Client: My target is an antitoxin Xre/MbcA/ParS-like toxin-binding domain-containing protein from an unclassified Marinobacter: MTTATQKNNEIDDRQVLGKAFCNAAETLGISRADAAGIIGRERTGVARDGIDPKSKAGELALMLIRVYRGLYAVVGGDQENMRHWVATDNQYFGQSPRQMIESCQGLVRVLMYLDAIRGKV

The starting minibinder has 92 residues: QRERLLRKVRALLRTVAESGMPPAIAQRFINLLQGIANTEFPDETYERFERVVERAARIIENSEGGSEEAGERAISIIEDFISILQLAAEKQ

Co-folded model of the target and the binder:
Amino acid sequence: MTTATQKNNEIDDRQVLGKAFCNAAETLGISRADAAGIIGRERTGVARDGIDPKSKAGELALMLIRVYRGLYAVVGGDQENMRHWVATDNQYFGQSPRQMIESCQGLVRVLMYLDAIRGKV
Amino acid sequence: QRERLLRKVRALLRTVAESGMPPAIAQRFINLLQGIANTEFPDETYERFERVVERAARIIENSEGGSEEAGERAISIIEDFISILQLAAEKQ
């Protein structure tokens, strides 16, 4: 069942996730090159091909989107406040969240931290 | 297509009510689903949205006794999809 409509829907899914990821990263103050590196991709490949939701890159992209969502809930939707939080050393981590998210383990720790703060309130 | 999504959302609300999950989790789920029912989405997203809602329903149905973990996972799947839609639609 391979039709032009089916193929277009699959491409849209990759492009939609890619666009969401890039917009989340920009809002957090992460360059497109650094964002692509976080998910193990090249910047131009993400822009051109999007992100396959079923891939490892797709899983990592979703984690960053969850960080965005959790941070939005904690500090509100003000982009300046979100970028400040991401870039500023955090006593809990001993470094900035920006440094933390460069590894998968650090990305998970940032997400868990935000989830814990939301559950306390 | 919106009407079909709303029917599935209402079915999921009944599943949540019958699941026995903790009241706090059930209330979060209800608030999320009511928010969806009160929001219009781009026409092209409704088919994918239906599949996401169906997946959330299956997570609850496959759980033993409507566990807190199943409820939280089901909520997360729907929230993730909404975040993706919102982020993809907005230009910074």

Where does it sit?

Consultant: Mainly, its fourth helix lies across a helical site on the target, where Val16, Leu17, Ala20, Ala24, Leu62, Ile65 and Tyr68 offer nonpolar surface, alongside polar Asn23 and positive Arg66 and Arg69. All structures and binding outcomes here are computed predictions, not measurements.

Client: The start is our baseline. What does the mutation E79R do? Binder Glu79 rests against target Arg69 and makes a backbone hydrogen bond to it.

Consultant: It is predicted to be severely damaging. No reliable pose emerges, possibly because the two arginines repel.

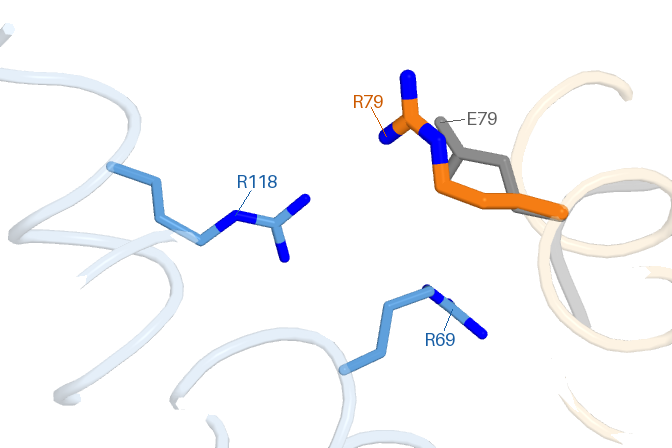
E79R overlaid on the earlier pose near target Arg69 and Arg118, with the old side chain gray, the new orange and target residues blue. Each close-up shows one of several predicted models, with close polar atoms joined by dashes; some don't hold up in repeat predictions, and the text doesn't count them.

Client: And A88E? Ala88 touches target Val16 and has a backbone hydrogen bond to Lys19.

Consultant: That is computed to be strongly unfavorable, leaving the binder's placement uncertain. Glutamate may be too large and polar beside target Val16.

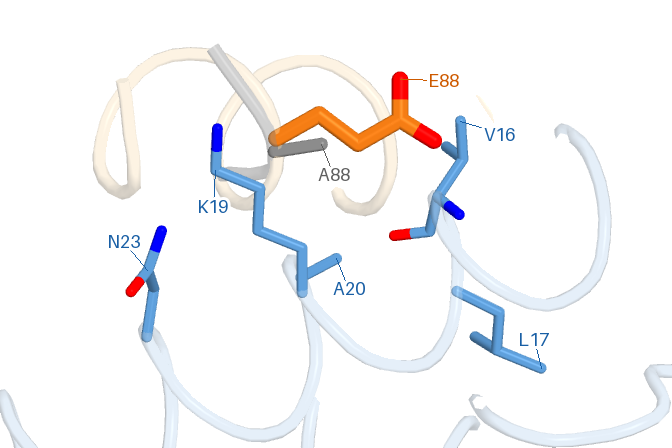
A88E overlaid on the earlier pose near target Val16, Lys19 and Ala20.

Client: What about E79Y, D80S and S83A together? All three original residues contact target Arg69; Asp80 forms salt bridges with it and Arg66, and touches Leu62.

Consultant: The combination is predicted to be very damaging, with no dependable pose. Lost charge pairing is a plausible cause, though no mutation is isolated.

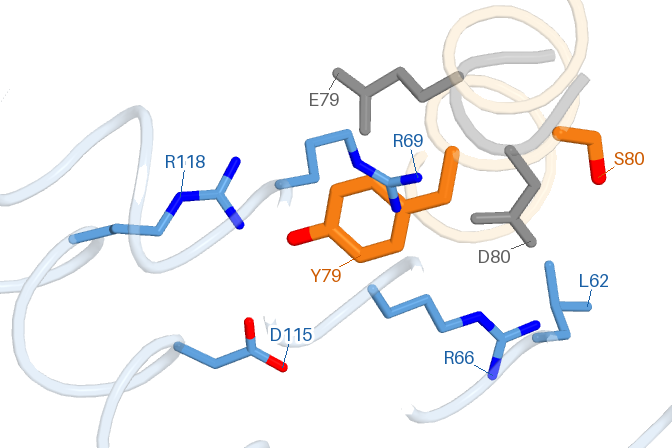
E79Y and D80S overlaid on the earlier pose near target Leu62, Arg66 and Arg69.

Client: How does E90M fare? Glu90, in a loop, makes a backbone hydrogen bond to target Asn23.

Consultant: It is predicted to be advantageous and joins the baseline. Methionine keeps the bond and also lies against Asn23, probably adding useful packing.

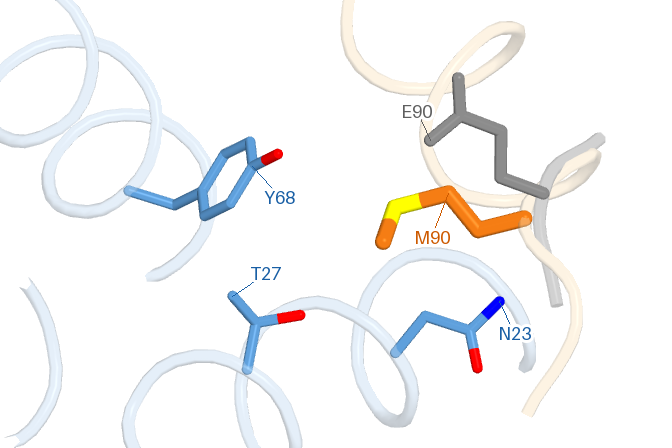
E90M near target Asn23, Thr27 and Tyr68.

Client: Next come R48N, E79D and S83D. Arg48, in helix 3, forms a salt bridge with target Asp13; Glu79 now only grazes target Arg69, while Ser83 hydrogen-bonds to it.

Consultant: This round is computed to be highly unfavorable, and no trustworthy pose results. Losing the salt bridge may contribute, but either new aspartate could too.

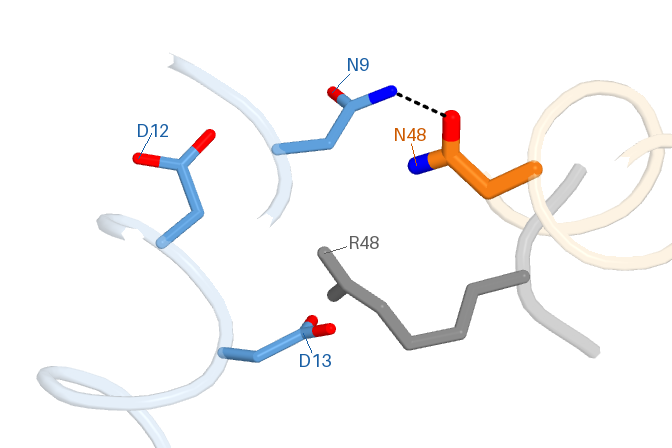
R48N near target Asn9, Asp12 and Asp13.

Client: What of S83T, at the serine that hydrogen-bonds to target Arg69?

Consultant: Threonine is computed to be favorable and is carried forward. It keeps the bond and nestles against target Ile65, Tyr68 and Arg69, its extra methyl group probably filling space. Binder Glu79 also regains its Arg69 contacts, and binder Ile84 reaches target Ile65.

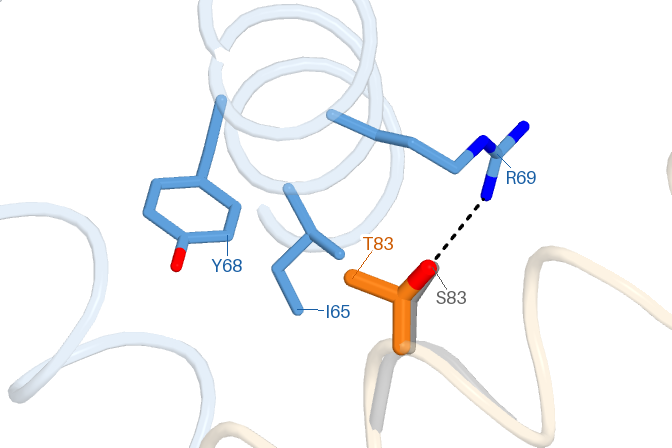
S83T near target Ile65, Tyr68 and Arg69.

Client: And Q92N? The terminal Gln92 lies against target Asn23 and Glu26 and hydrogen-bonds to Thr27.

Consultant: It is predicted to be tolerated, with no real gain, so the baseline stands. The shorter asparagine only brushes target Asn23, Glu26 and Arg32, suggesting that glutamine's contacts matter little.

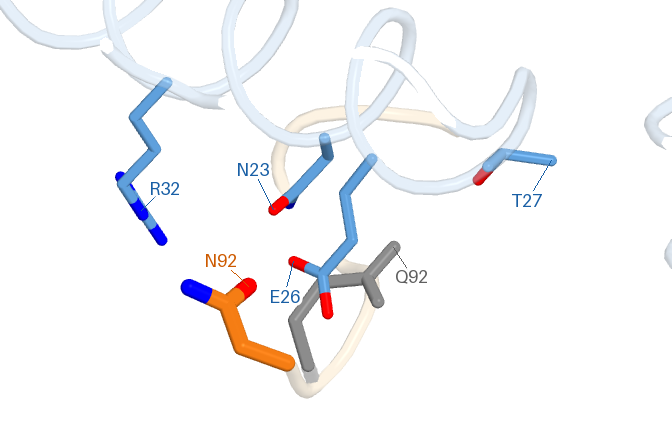
Q92N near target Asn23, Glu26, Thr27 and Arg32.

Client: What happens with A89Q? Ala89, in helix 4, has no lasting target contact.

Consultant: The computed effect is neutral, and alanine stays. Glutamine finds no steady partner either, which probably explains it.

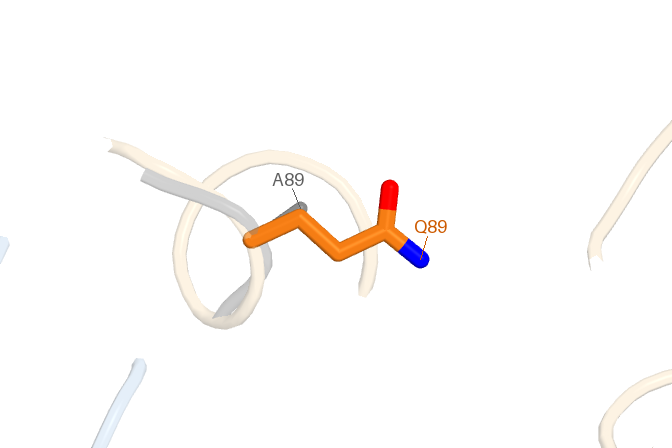
A89Q, with no target residue close enough to draw.

Client: How about E72R? Glu72, early in helix 4, skims target Lys120 and Val121.

Consultant: Arginine is predicted to be tolerated and is not kept. It touches Val121 and hydrogen-bonds to its backbone, but binder Glu79 loses its packing against target Arg69, perhaps offsetting that.

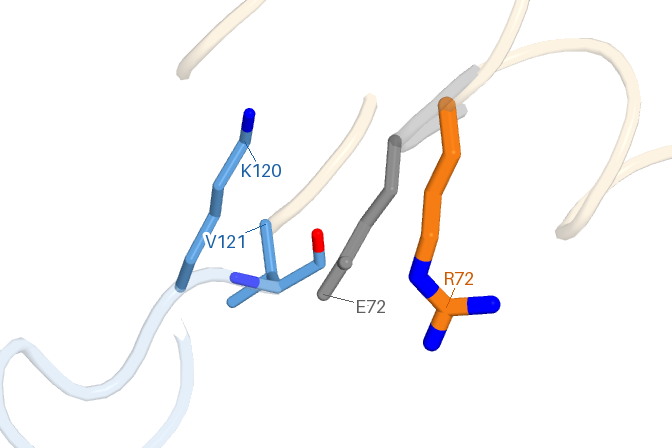
E72R near target Lys120 and Val121.

Client: Take L13Q, R28Y and Q92N. Leu13, in helix 1, has no steady target contact; Arg28, in helix 2, sits near the like charge of target Lys120; Gln92 meets target Asn23, Glu26 and Thr27.

Consultant: Together they are computed to be neutral, leaving the baseline unchanged. Neither Gln13 nor Tyr28 engages the target consistently, while Asn92 hydrogen-bonds to target Asn23 and touches Glu26. Removing the like charge seems insufficient in this combination.

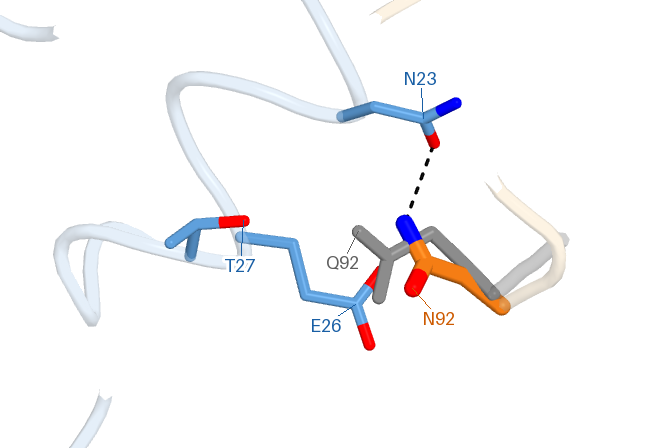
Q92N near target Asn23, Glu26 and Thr27.

Client: And R28Y with E40P and E72K? Arg28 and Glu72 lie by the target's tail, as before, and the loop residue Glu40 has no stable contact.

Consultant: This set is predicted to be advantageous, and all three enter the baseline. Tyr28 and Lys72 both settle against target Val121, while Pro40 stays off the interface. Covering that nonpolar side chain may help, as might a stiffer loop, but no single mutation can take the credit.

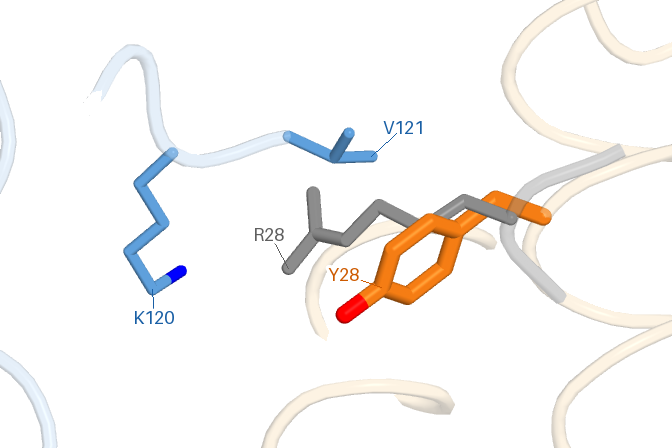
R28Y near target Lys120 and Val121.

Client: What does L87E do? Leu87 sits among target Ala20, Asn23, Ala24, Ile65 and Tyr68, with a backbone hydrogen bond to Asn23.

Consultant: It is predicted to be severely damaging. There is no convincing pose, probably because burying a charge in that largely nonpolar pocket is costly.

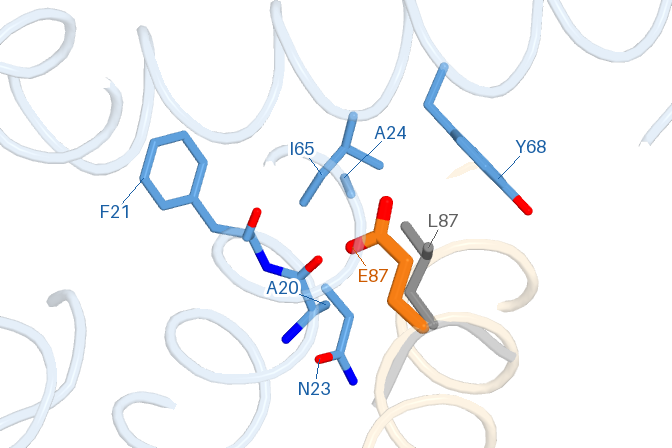
L87E overlaid on the earlier pose near target Ala20, Ala24, Ile65 and Tyr68.

Client: And Q92N on this baseline, where Gln92 rests against target Asn23 and Glu26?

Consultant: It is predicted to be tolerated, and glutamine remains. Asparagine retains only the Glu26 contact, again suggesting an undemanding position.

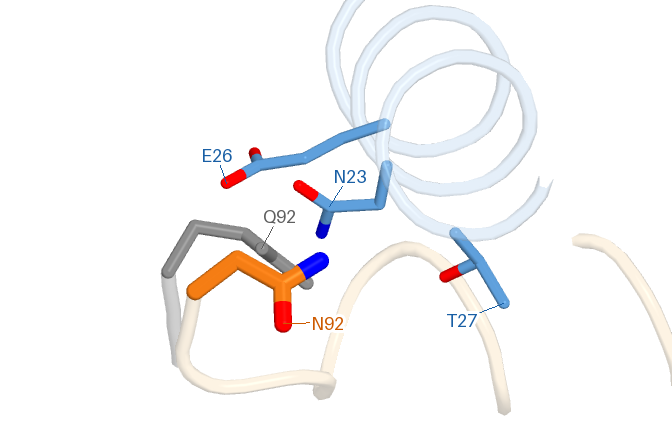
Q92N beside target Asn23, Glu26 and Thr27.

Client: How does L87M fare, in leucine's pocket between target Ala20, Ala24, Ile65 and Tyr68?

Consultant: Methionine is computed to be unfavorable. It keeps most contacts but misses target Ile65; binder Thr83 also loses target Tyr68, although binder Ala88 gains target Ala20. Leucine's branched shape probably fits better.

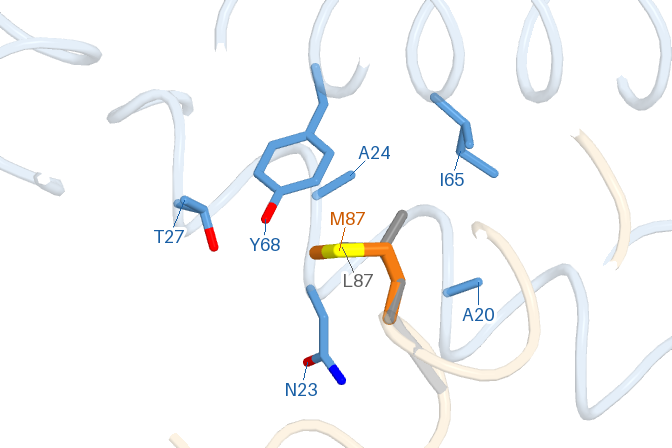
L87M near target Ala20, Ala24, Ile65 and Tyr68.

Client: What about T83Q? Thr83 touches target Ile65, Tyr68 and Arg69, hydrogen-bonding to the arginine.

Consultant: That mutation is predicted to be very damaging, with no reliable placement. Glutamine is probably too long for a space that accommodates serine or threonine.

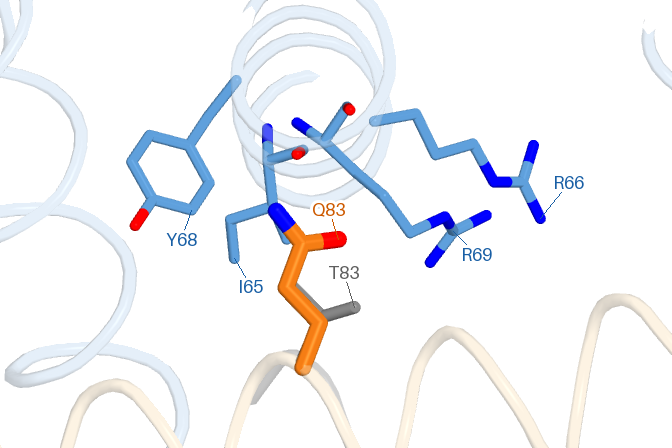
T83Q overlaid on the earlier pose near target Ile65, Tyr68 and Arg69.

Client: Consider G71A, S76H and Q92N. In helix 4, Gly71 has no steady contact and Ser76 grazes target Arg66 and Arg69; Gln92 touches target Asn23 and Glu26.

Consultant: The round is computed to be unfavorable. Ala71 stays out of contact, His76 meets target Lys120 and hydrogen-bonds to Val121's backbone, and Asn92 hydrogen-bonds to target Asn23 and touches Glu26. Meanwhile, binder Asp80 and Ile84 lose packing against target Arg66 and Leu17, respectively. Since Q92N alone is tolerated, the other mutations may be shifting the helix.

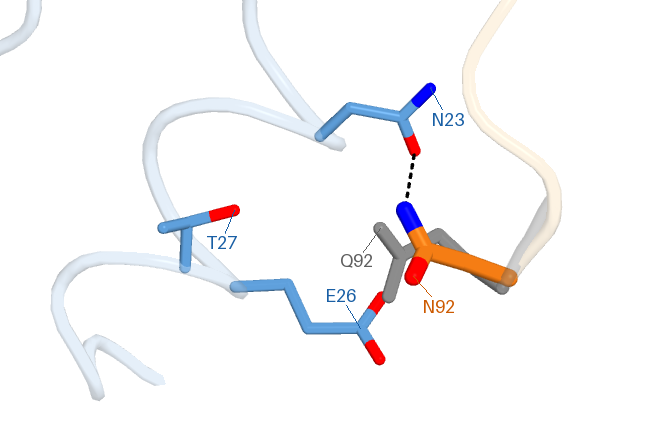
Q92N with target Asn23, Glu26 and Thr27.

Client: And I75V, A88P and Q92A? Ile75, in helix 4, brushes target Val121, Ala88 has its backbone bond to target Lys19, and Gln92 meets target Asn23 and Glu26.

Consultant: They are predicted to be strongly damaging, and no dependable pose emerges. Proline, which lacks the amide hydrogen a helix uses, is the likeliest cause, though it is not isolated.

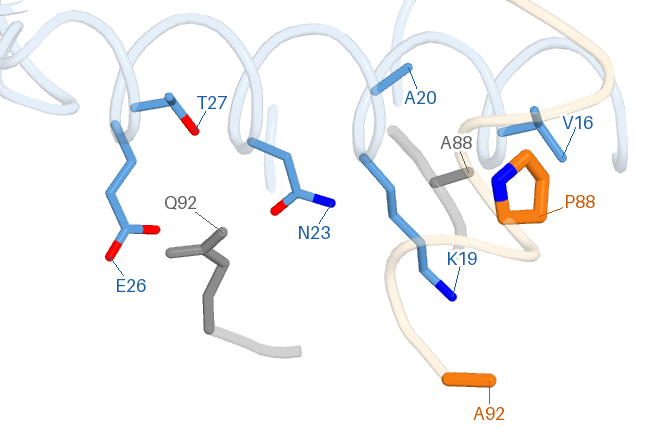
A88P and Q92A near target Val16, Lys19, Asn23 and Glu26.

Client: What of D80L, I84H and L87A? Asp80 pairs with target Arg66 and Arg69, Ile84 contacts target Leu17, Ala20 and Ile65, and Leu87 fills its pocket.

Consultant: These are computed to be highly unfavorable, with no credible pose. They probably sacrifice salt bridges and nonpolar packing at once, in shares that cannot be separated.

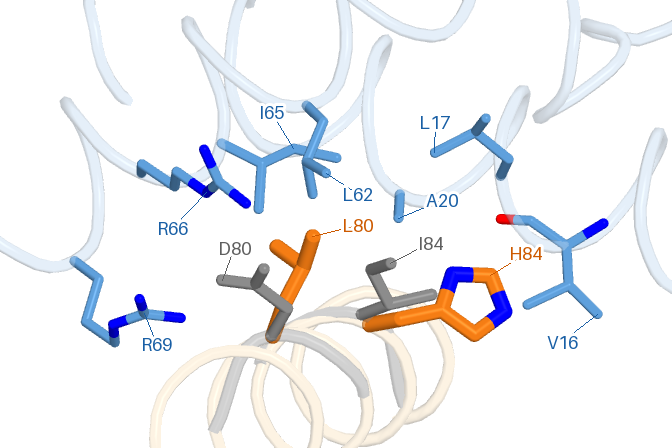
D80L and I84H overlaid on the earlier pose near target Leu17, Ile65, Arg66 and Arg69.

Client: Which design comes out best?

Consultant: The one carrying R28Y, E40P, E72K, S83T and E90M, predicted to bind far better than the start, with a confidently modeled interface: QRERLLRKVRALLRTVAESGMPPAIAQYFINLLQGIANTPFPDETYERFERVVERAARIIENSEGGSEEAGKRAISIIEDFITILQLAAMKQ

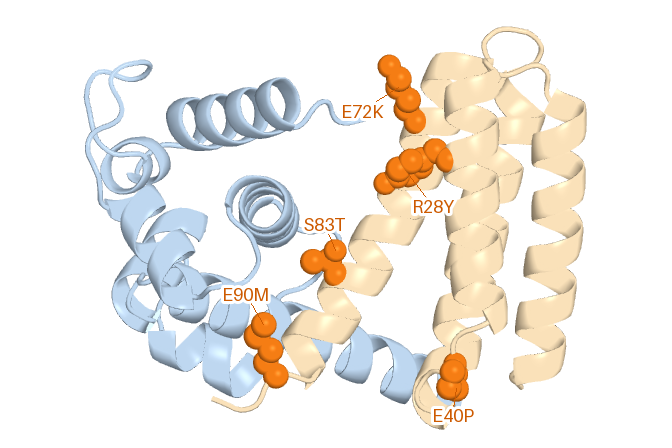
The final complex, with the target pale blue, the binder pale orange and side chains that differ from the start as orange spheres.

Client: So what does this target want from a binder?

Consultant: The predictions favor a helix presenting branched nonpolar residues, Ile84 and Leu87, to the patch around target Ala20 and Ile65. Beside them, they favor compact Thr83, which both packs and hydrogen-bonds to target Arg69, and acidic Glu79 and Asp80 facing the target's arginines. At the edges, they favor Met90 against target Asn23, Arg48 opposite target Asp13, and Tyr28 and Lys72 around target Val121. Support for binder Tyr28, Arg48, Lys72, Asp80 and Ile84 rests on contacts and combined mutations, so it is less certain.

On the binder, the predictions argue against arginine at 79, glutamine at 83, glutamate or even methionine at 87, and glutamate or probably proline at 88. Positions 89 and 92 appear more forgiving.